Engineer: The target is the F5/8 type C domain-containing protein from Adineta steineri: MQSILIIFTTLCFFFKYSSSQELDCHDVCDYLVTYNITKTLSKSAAVTASGFCDPNIWYCSQHGSVADQASSLADPDKSGNGWNSIGYAPQYVQLDLTEKYRVSCVRLKVHMSSHGPTHHTLWAGDNLNRLRVVKELINETAPNRPWLNVTFNPPLDEVRFLRLTTTVSPSWVAWWKFLVYGN

The starting minibinder is: MEENLTPEQKEIKKKLREAIDEVIKEYPNVDVAYAMMERAKELMKEANPDYTVEELKEMFREIAKEVLQ

The two are predicted to dock like this:
Amino acid sequence: MQSILIIFTTLCFFFKYSSSQELDCHDVCDYLVTYNITKTLSKSAAVTASGFCDPNIWYCSQHGSVADQASSLADPDKSGNGWNSIGYAPQYVQLDLTEKYRVSCVRLKVHMSSHGPTHHTLWAGDNLNRLRVVKELINETAPNRPWLNVTFNPPLDEVRFLRLTTTVSPSWVAWWKFLVYGN
Amino acid sequence: MEENLTPEQKEIKKKLREAIDEVIKEYPNVDVAYAMMERAKELMKEANPDYTVEELKEMFREIAKEVLQ
Repeated sequence: MQSILIIFTTLCFFFKYSSSQELDCHDVCDYLVTYNITKTLSKSAAVTASGFCDPNIWYCSQHGSVADQASSLADPDKSGNGWNSIGYAPQYVQLDLTEKYRVSCVRLKVHMSSHGPTHHTLWAGDNLNRLRVVKELINETAPNRPWLNVTFNPPLDEVRFLRLTTTVSPSWVAWWKFLVYGN
Repeated sequence: MEENLTPEQKEIKKKLREAIDEVIKEYPNVDVAYAMMERAKELMKEANPDYTVEELKEMFREIAKEVLQ
């Protein structure tokens, strides 16, 4: 653990330069959600993916139907076990917000449990043919199934589609939550 | 826990949390939230424990008004 004599950096996210847990700042995303300042844009999103676990298969039974996986993934008020791709990388899951929004942050809840290297990429844009990388998540997903906040400063303008791709994973690709907040 | 913070940093962090929580309720706006968080990072770096919660609230209210004008 790095010494805490290091003066605060100008950015306070869940991470982190490689050298310390120096700042225990509040993430702006937490305030936006807690005080209902933004809308939960993912709540009504259409969800598509590289694949969905079939709940009639014994190792998929916890995930429910395609509709259940979609709603529990994208809606913070829906219980359930999110989305499971039923496969190793490469996999993706995608949200169509149906309209363009200004996206302030994304909250991801990891469902993958295996130790090992991971590489996830978040893409965003107004058109499926013109998605841009907006965040890389490297080695951030195992084994404690953390919440991951991706905060945009400034917020992303003109976002209709978000795609979360995984190119490296020690386990089947699965996400408990993929929540999008904005206006 | 905040095991790596100095006593001064712990003190100011608690006061900042209280001040931000109150002011964001008064000005529930995305740009205000971002501006207050940027200022809070600077105040954590300064780590001056003598700021009172009321002084911090006043600073954040000024920021909110500037952002919203």

All structures and binding changes here are computed predictions, not lab measurements.

The first round is Asp31Leu, in the binder's second helix, where the aspartate forms a salt bridge with target Arg102. What happens?

Analyst: It ranks far lower than the starting design, and the binder cannot be placed confidently. Leucine has no charge to pair with arginine, so that bridge probably helps anchor the complex. The starting design remains the parent sequence.

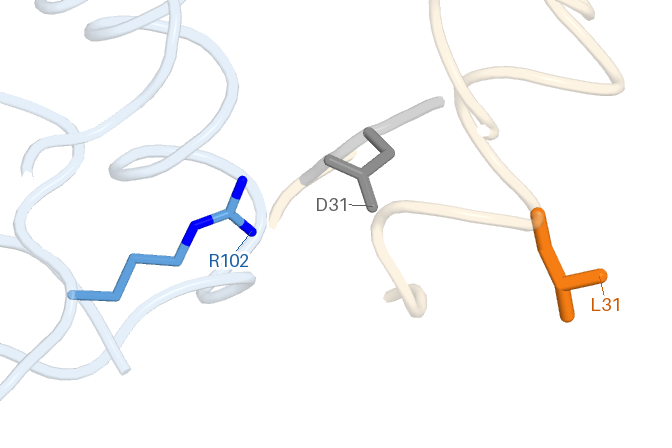
Asp31Leu beside target Arg102, with the old side chain gray, the new one orange and the target blue. Here and below, any dashes link polar atoms that lie close in one sampled model; the text goes by what most predictions agree on, which may be fewer bonds.

Engineer: What about Arg17Leu? That arginine, in the first helix, rests against target His26.

Analyst: It is a much poorer predicted binder, with no reliable pose. Leucine may lack the reach and polar tip that suit the histidine's surroundings.

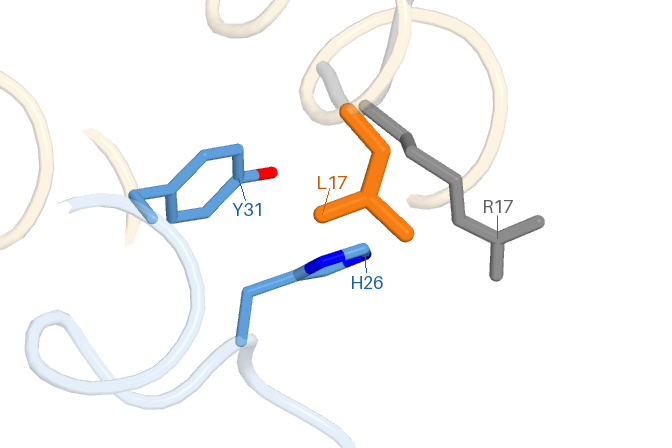
Arg17Leu with target His26 and Tyr31.

Engineer: On the same helix, Asp21 hydrogen-bonds to target Tyr35. How does Asp21Leu fare?

Analyst: It ranks far worse, and again the docking is uncertain. Leucine's side chain cannot accept a hydrogen bond, and hydrophobic contact with the tyrosine is apparently no substitute.

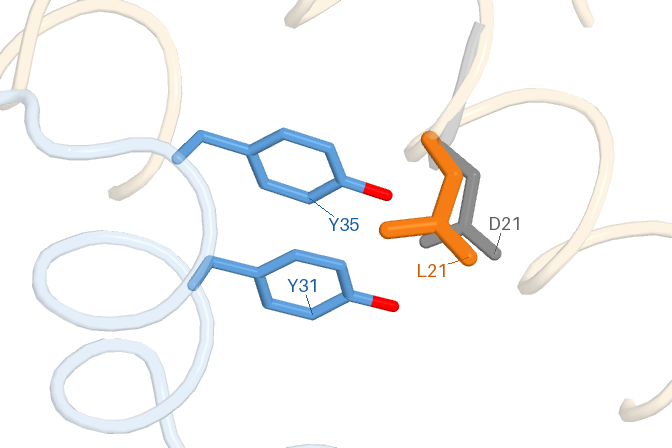
Asp21Leu with target Tyr31 and Tyr35.

Engineer: And Asn29Tyr, at a loop position that only grazes target Ile37?

Analyst: That is predicted to impair binding severely, leaving no trustworthy pose. So slight a contact explains little, though the loop may not accommodate a bulky ring. The parent sequence is still the original.

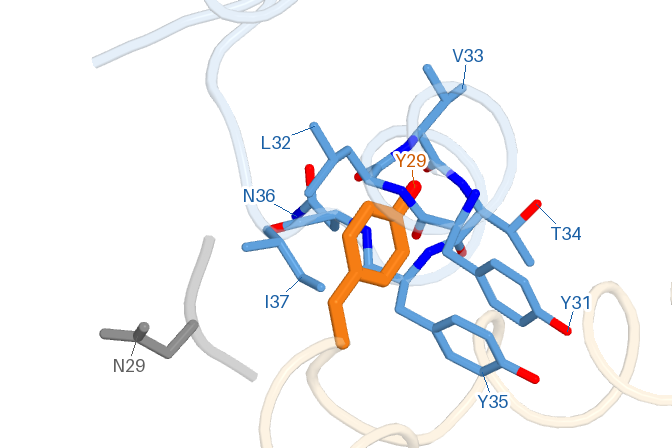
Asn29Tyr beside the target stretch from Tyr31 to Ile37.

Engineer: Asn4Trp changes a loop residue near the binder's N-terminus that has no steady target contact. What is the result?

Analyst: It ranks higher and becomes the parent sequence. The pose shifts, and binder Met37 gains contact with target Asp27. The tryptophan finds no consistent partner itself, so its effect may be indirect.

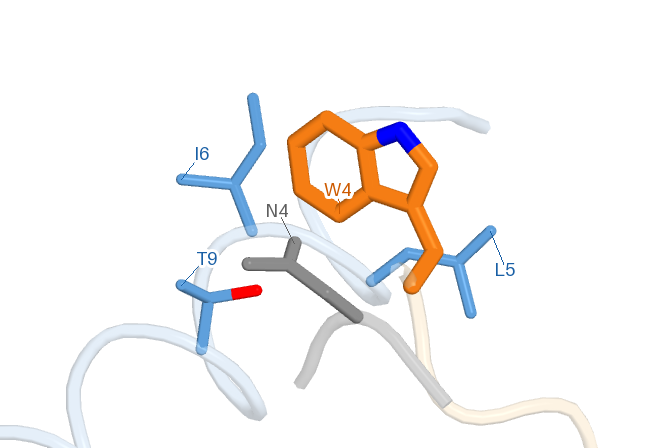
Asn4Trp with target Leu5, Ile6 and Thr9.

Engineer: In the second helix, Tyr34 lies against target Val28, Asn153 and Pro155 and hydrogen-bonds to the backbone of target Ser104 and Phe152. What does Tyr34Leu do?

Analyst: It ranks about level, so the parent sequence keeps tyrosine. Leucine retains the packing without those hydrogen bonds. As the pose shifts, binder Asp21 gains a hydrogen bond to target Tyr31, while binder Glu38 loses one to target Asn153. Nonpolar packing may be enough here, or the changes may offset each other.

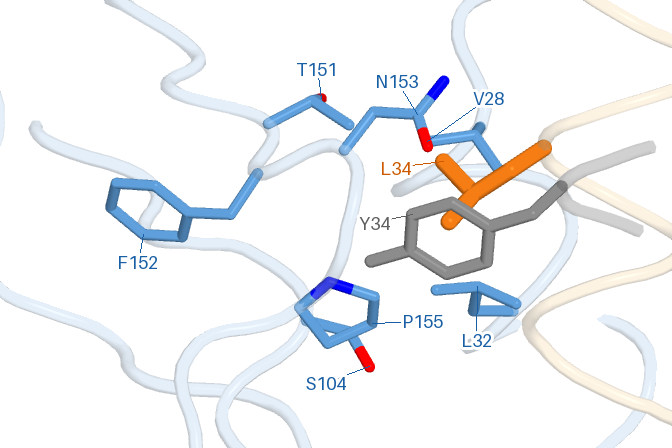
Tyr34Leu among target Val28, Ser104, Phe152, Asn153 and Pro155.

Engineer: How about Ile20Met, in the first helix, where isoleucine touches target Tyr31?

Analyst: This is a far better predicted binder, and it is carried forward. In an altered pose, Met20 leans on target His26 and its backbone hydrogen-bonds to target Tyr31. Binder Leu5 meets target Glu22, binder Leu16 meets target Cys25, and binder Arg17 hydrogen-bonds to that cysteine's backbone, though the contact with target Asp27 goes. The flexible, unbranched methionine plausibly lets the helix settle along more of the target.

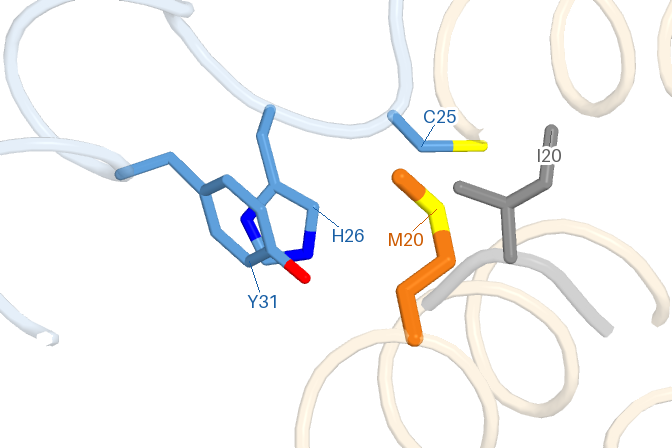
Ile20Met with target Cys25, His26 and Tyr31.

Engineer: Binder Trp4 now sits against target Phe14, with a backbone hydrogen bond to target Glu22. What follows from Trp4His?

Analyst: It ranks much lower, so tryptophan stays. Histidine holds no steady contact, and the binder shifts: its Leu5 leaves target Glu22, and its Lys13 and Leu16 leave target Cys25. The smaller, more polar ring probably offers too little surface to hold this end in place.

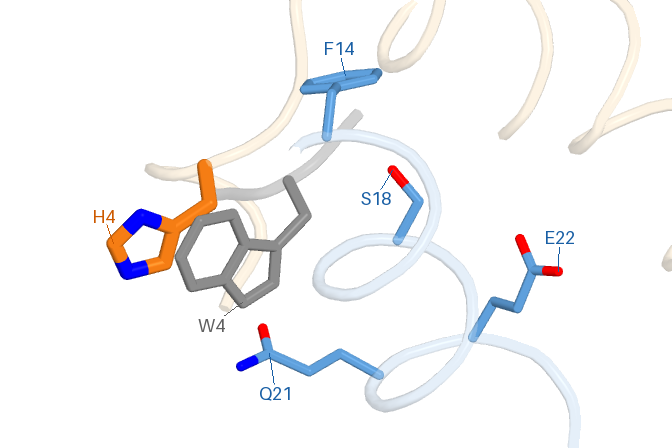
Trp4His with target Phe14, Ser18, Gln21 and Glu22.

Engineer: Met37Phe+Lys45Glu alters the second helix. Met37 contacts target Val28 and Tyr31, and Lys45 contacts target Leu23. How does the pair do?

Analyst: Predicted binding is greatly impaired, and neither substitution is kept. Phe37 retains methionine's partners and adds target Leu23, while Glu45 disengages. The shifted binder gains a hydrogen bond from its Asp21 backbone to target Tyr31 but loses packing on target Glu22 and Cys25. Either the rigid ring or a new negative charge near an acidic target stretch could be responsible.

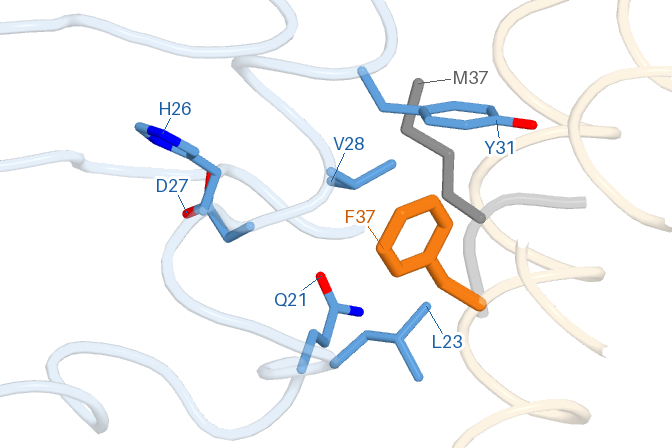
Met37Phe with target Leu23, Val28 and Tyr31.

Engineer: What of Val30Pro? The valine sits early in the second helix, against target Ile37.

Analyst: It ranks far worse, with no dependable placement, and is dropped. Proline restricts the backbone and may distort the helix right beside the binder's salt-bridging Asp31.

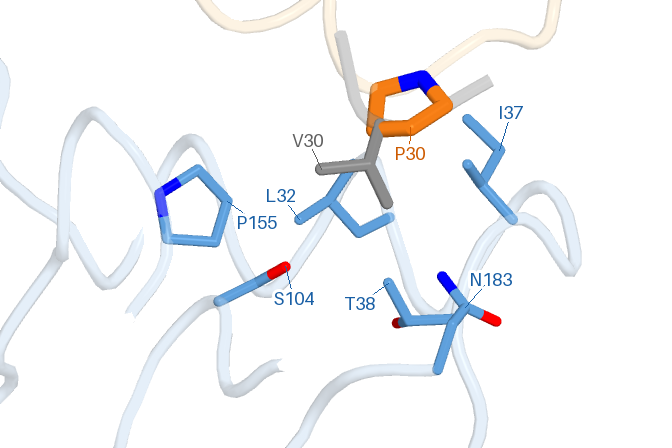
Val30Pro with target Leu32, Ile37 and Thr38.

Engineer: And Glu2Gln, where the loop glutamate just brushes target Glu22?

Analyst: That ranks far below the parent sequence. Gln2 has no stable contact. Binder Met20 gains packing on target Tyr31, but binder Leu5 loses target Glu22, and binder Arg17 loses its packing and hydrogen bond with target Cys25. The contacts don't explain why so mild a change reaches so far.

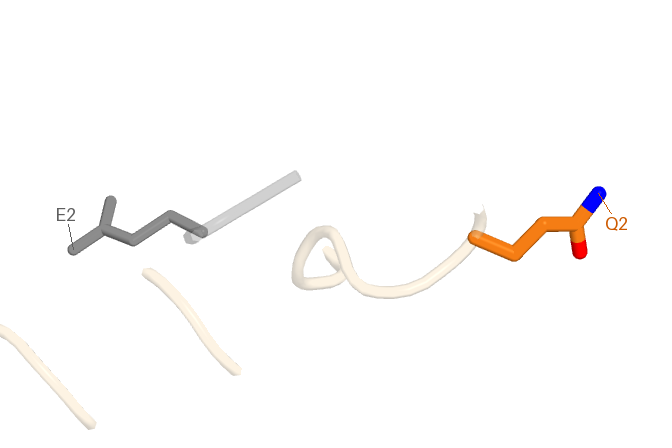
Glu2Gln, with no target residue near enough to draw.

Engineer: Glu2Ile+Ile24Met changes that same glutamate and a first-helix isoleucine touching target Tyr31, Tyr35 and Ile37. Where does it land?

Analyst: It is a much poorer predicted binder and is set aside. Met24 keeps the same partners, and Ile2 has no steady one. Binder Lys13 gains hydrogen bonds to the backbone of target Glu22 and Asp24, while binder Arg17 loses one to target His26. The previous round makes losing Glu2 a suspect, but Met24 cannot be cleared.

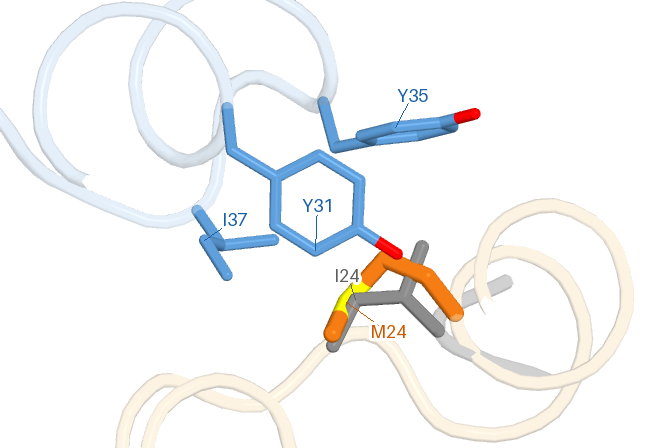
Ile24Met with target Tyr31, Tyr35 and Ile37.

Engineer: What about Ile12Leu+Tyr34Leu? Ile12, in the first helix, has no regular target contact. Tyr34 touches target Val28, Phe152, Asn153 and Pro155, and hydrogen-bonds to the backbone of target Ser104 and Phe152.

Analyst: Together they are predicted to improve binding, and both enter the parent sequence. Leu12 still has no steady contact, and Leu34 keeps only target Asn153 and Pro155. Binder Met44 leaves target Cys25, while binder Lys13 hydrogen-bonds to the backbone of target Glu22 and Asp24. Those bonds also appear in the previous round, so they cannot guarantee a gain. Leucine's preference for helices may help, but neither substitution earns the credit alone: Tyr34Leu by itself is neutral in an earlier parent sequence.

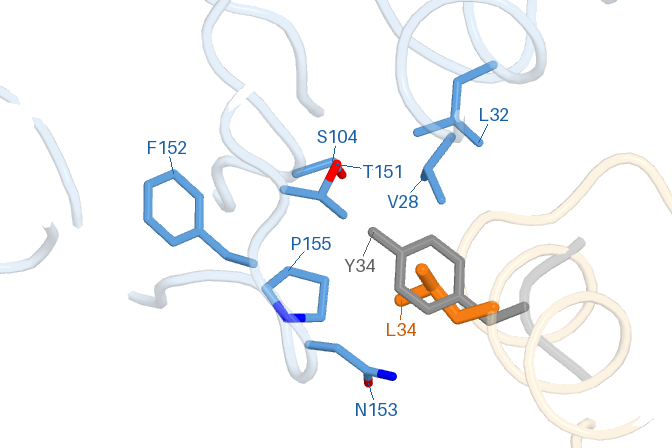
Tyr34Leu with target Val28, Phe152, Asn153 and Pro155.

Engineer: Ala33, in the second helix, sits against target Tyr31. How does Ala33Val compare?

Analyst: It ranks lower, so alanine stays. Valine contacts target Val28 and Leu32 instead, and binder Leu34 also reaches that Val28. In the shifted pose, binder Trp4, Leu5 and Lys13 lose their contacts with target Glu22. The added bulk seems to nudge the binder out of position.

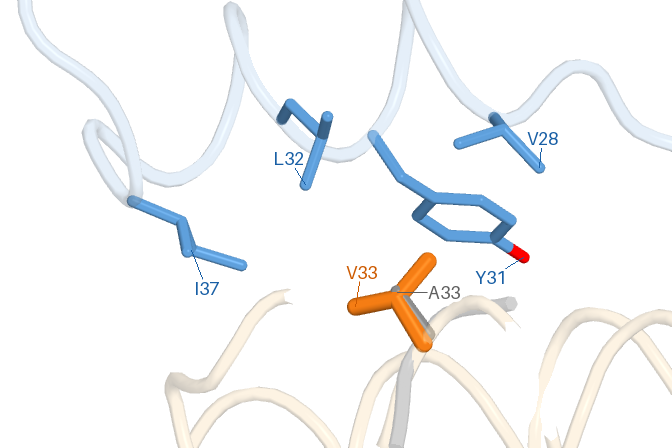
Ala33Val with target Val28, Tyr31 and Leu32.

Engineer: Met36, on that helix, also touches target Tyr31. What does Met36Ile give?

Analyst: A far worse ranking, so the parent sequence stands. Isoleucine makes no lasting contact. The binder moves, its Asp21 gaining hydrogen bonds to target Tyr31 while its Trp4, Leu5 and Lys13 again let go of target Glu22. A shorter, branched side chain probably cannot reach the ring as methionine does.

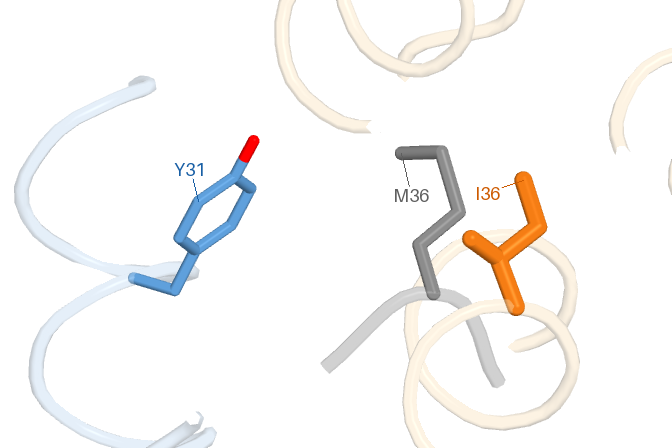
Met36Ile with target Tyr31.

Engineer: Which design is best overall?

Analyst: Asn4Trp+Ile12Leu+Ile20Met+Tyr34Leu, which ranks far higher than the start and has a confidently predicted interface: MEEWLTPEQKELKKKLREAMDEVIKEYPNVDVALAMMERAKELMKEANPDYTVEELKEMFREIAKEVLQ

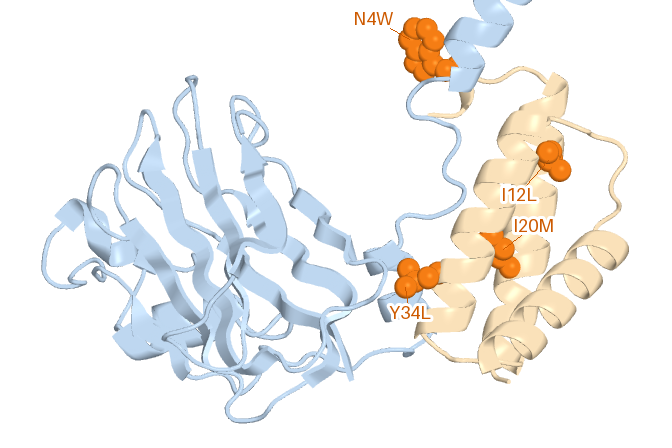
The final complex, with the target pale blue, the binder pale orange and the side chains that differ from the start as orange spheres.

Engineer: What does this target want from a binder?

Analyst: The predictions favor nonpolar packing around target His26, Val28 and Tyr31, from flexible methionines at binder positions 20, 36 and 37 and a small alanine at 33. Binder Ile24 extends this patch to target Tyr35 and Ile37, and leucine suffices at 34, against target Asn153 and Pro155.

They also favor polar anchors: binder Asp31 for target Arg102, binder Asp21 for target Tyr35 and His26, and binder Arg17 for target Cys25 and His26. Toward its N-terminus, the binder does best with glutamate at 2, a large aromatic tryptophan at 4, and its Leu5, Lys13 and Leu16 lying along target Glu22 to Cys25.

They disfavor replacing those anchors with leucine, a bulky ring at binder position 29, proline at 30, and beta-branched side chains at 20, 33 or 36. Variants that lose packing on target Glu22 rank lower, even when they gain contacts elsewhere.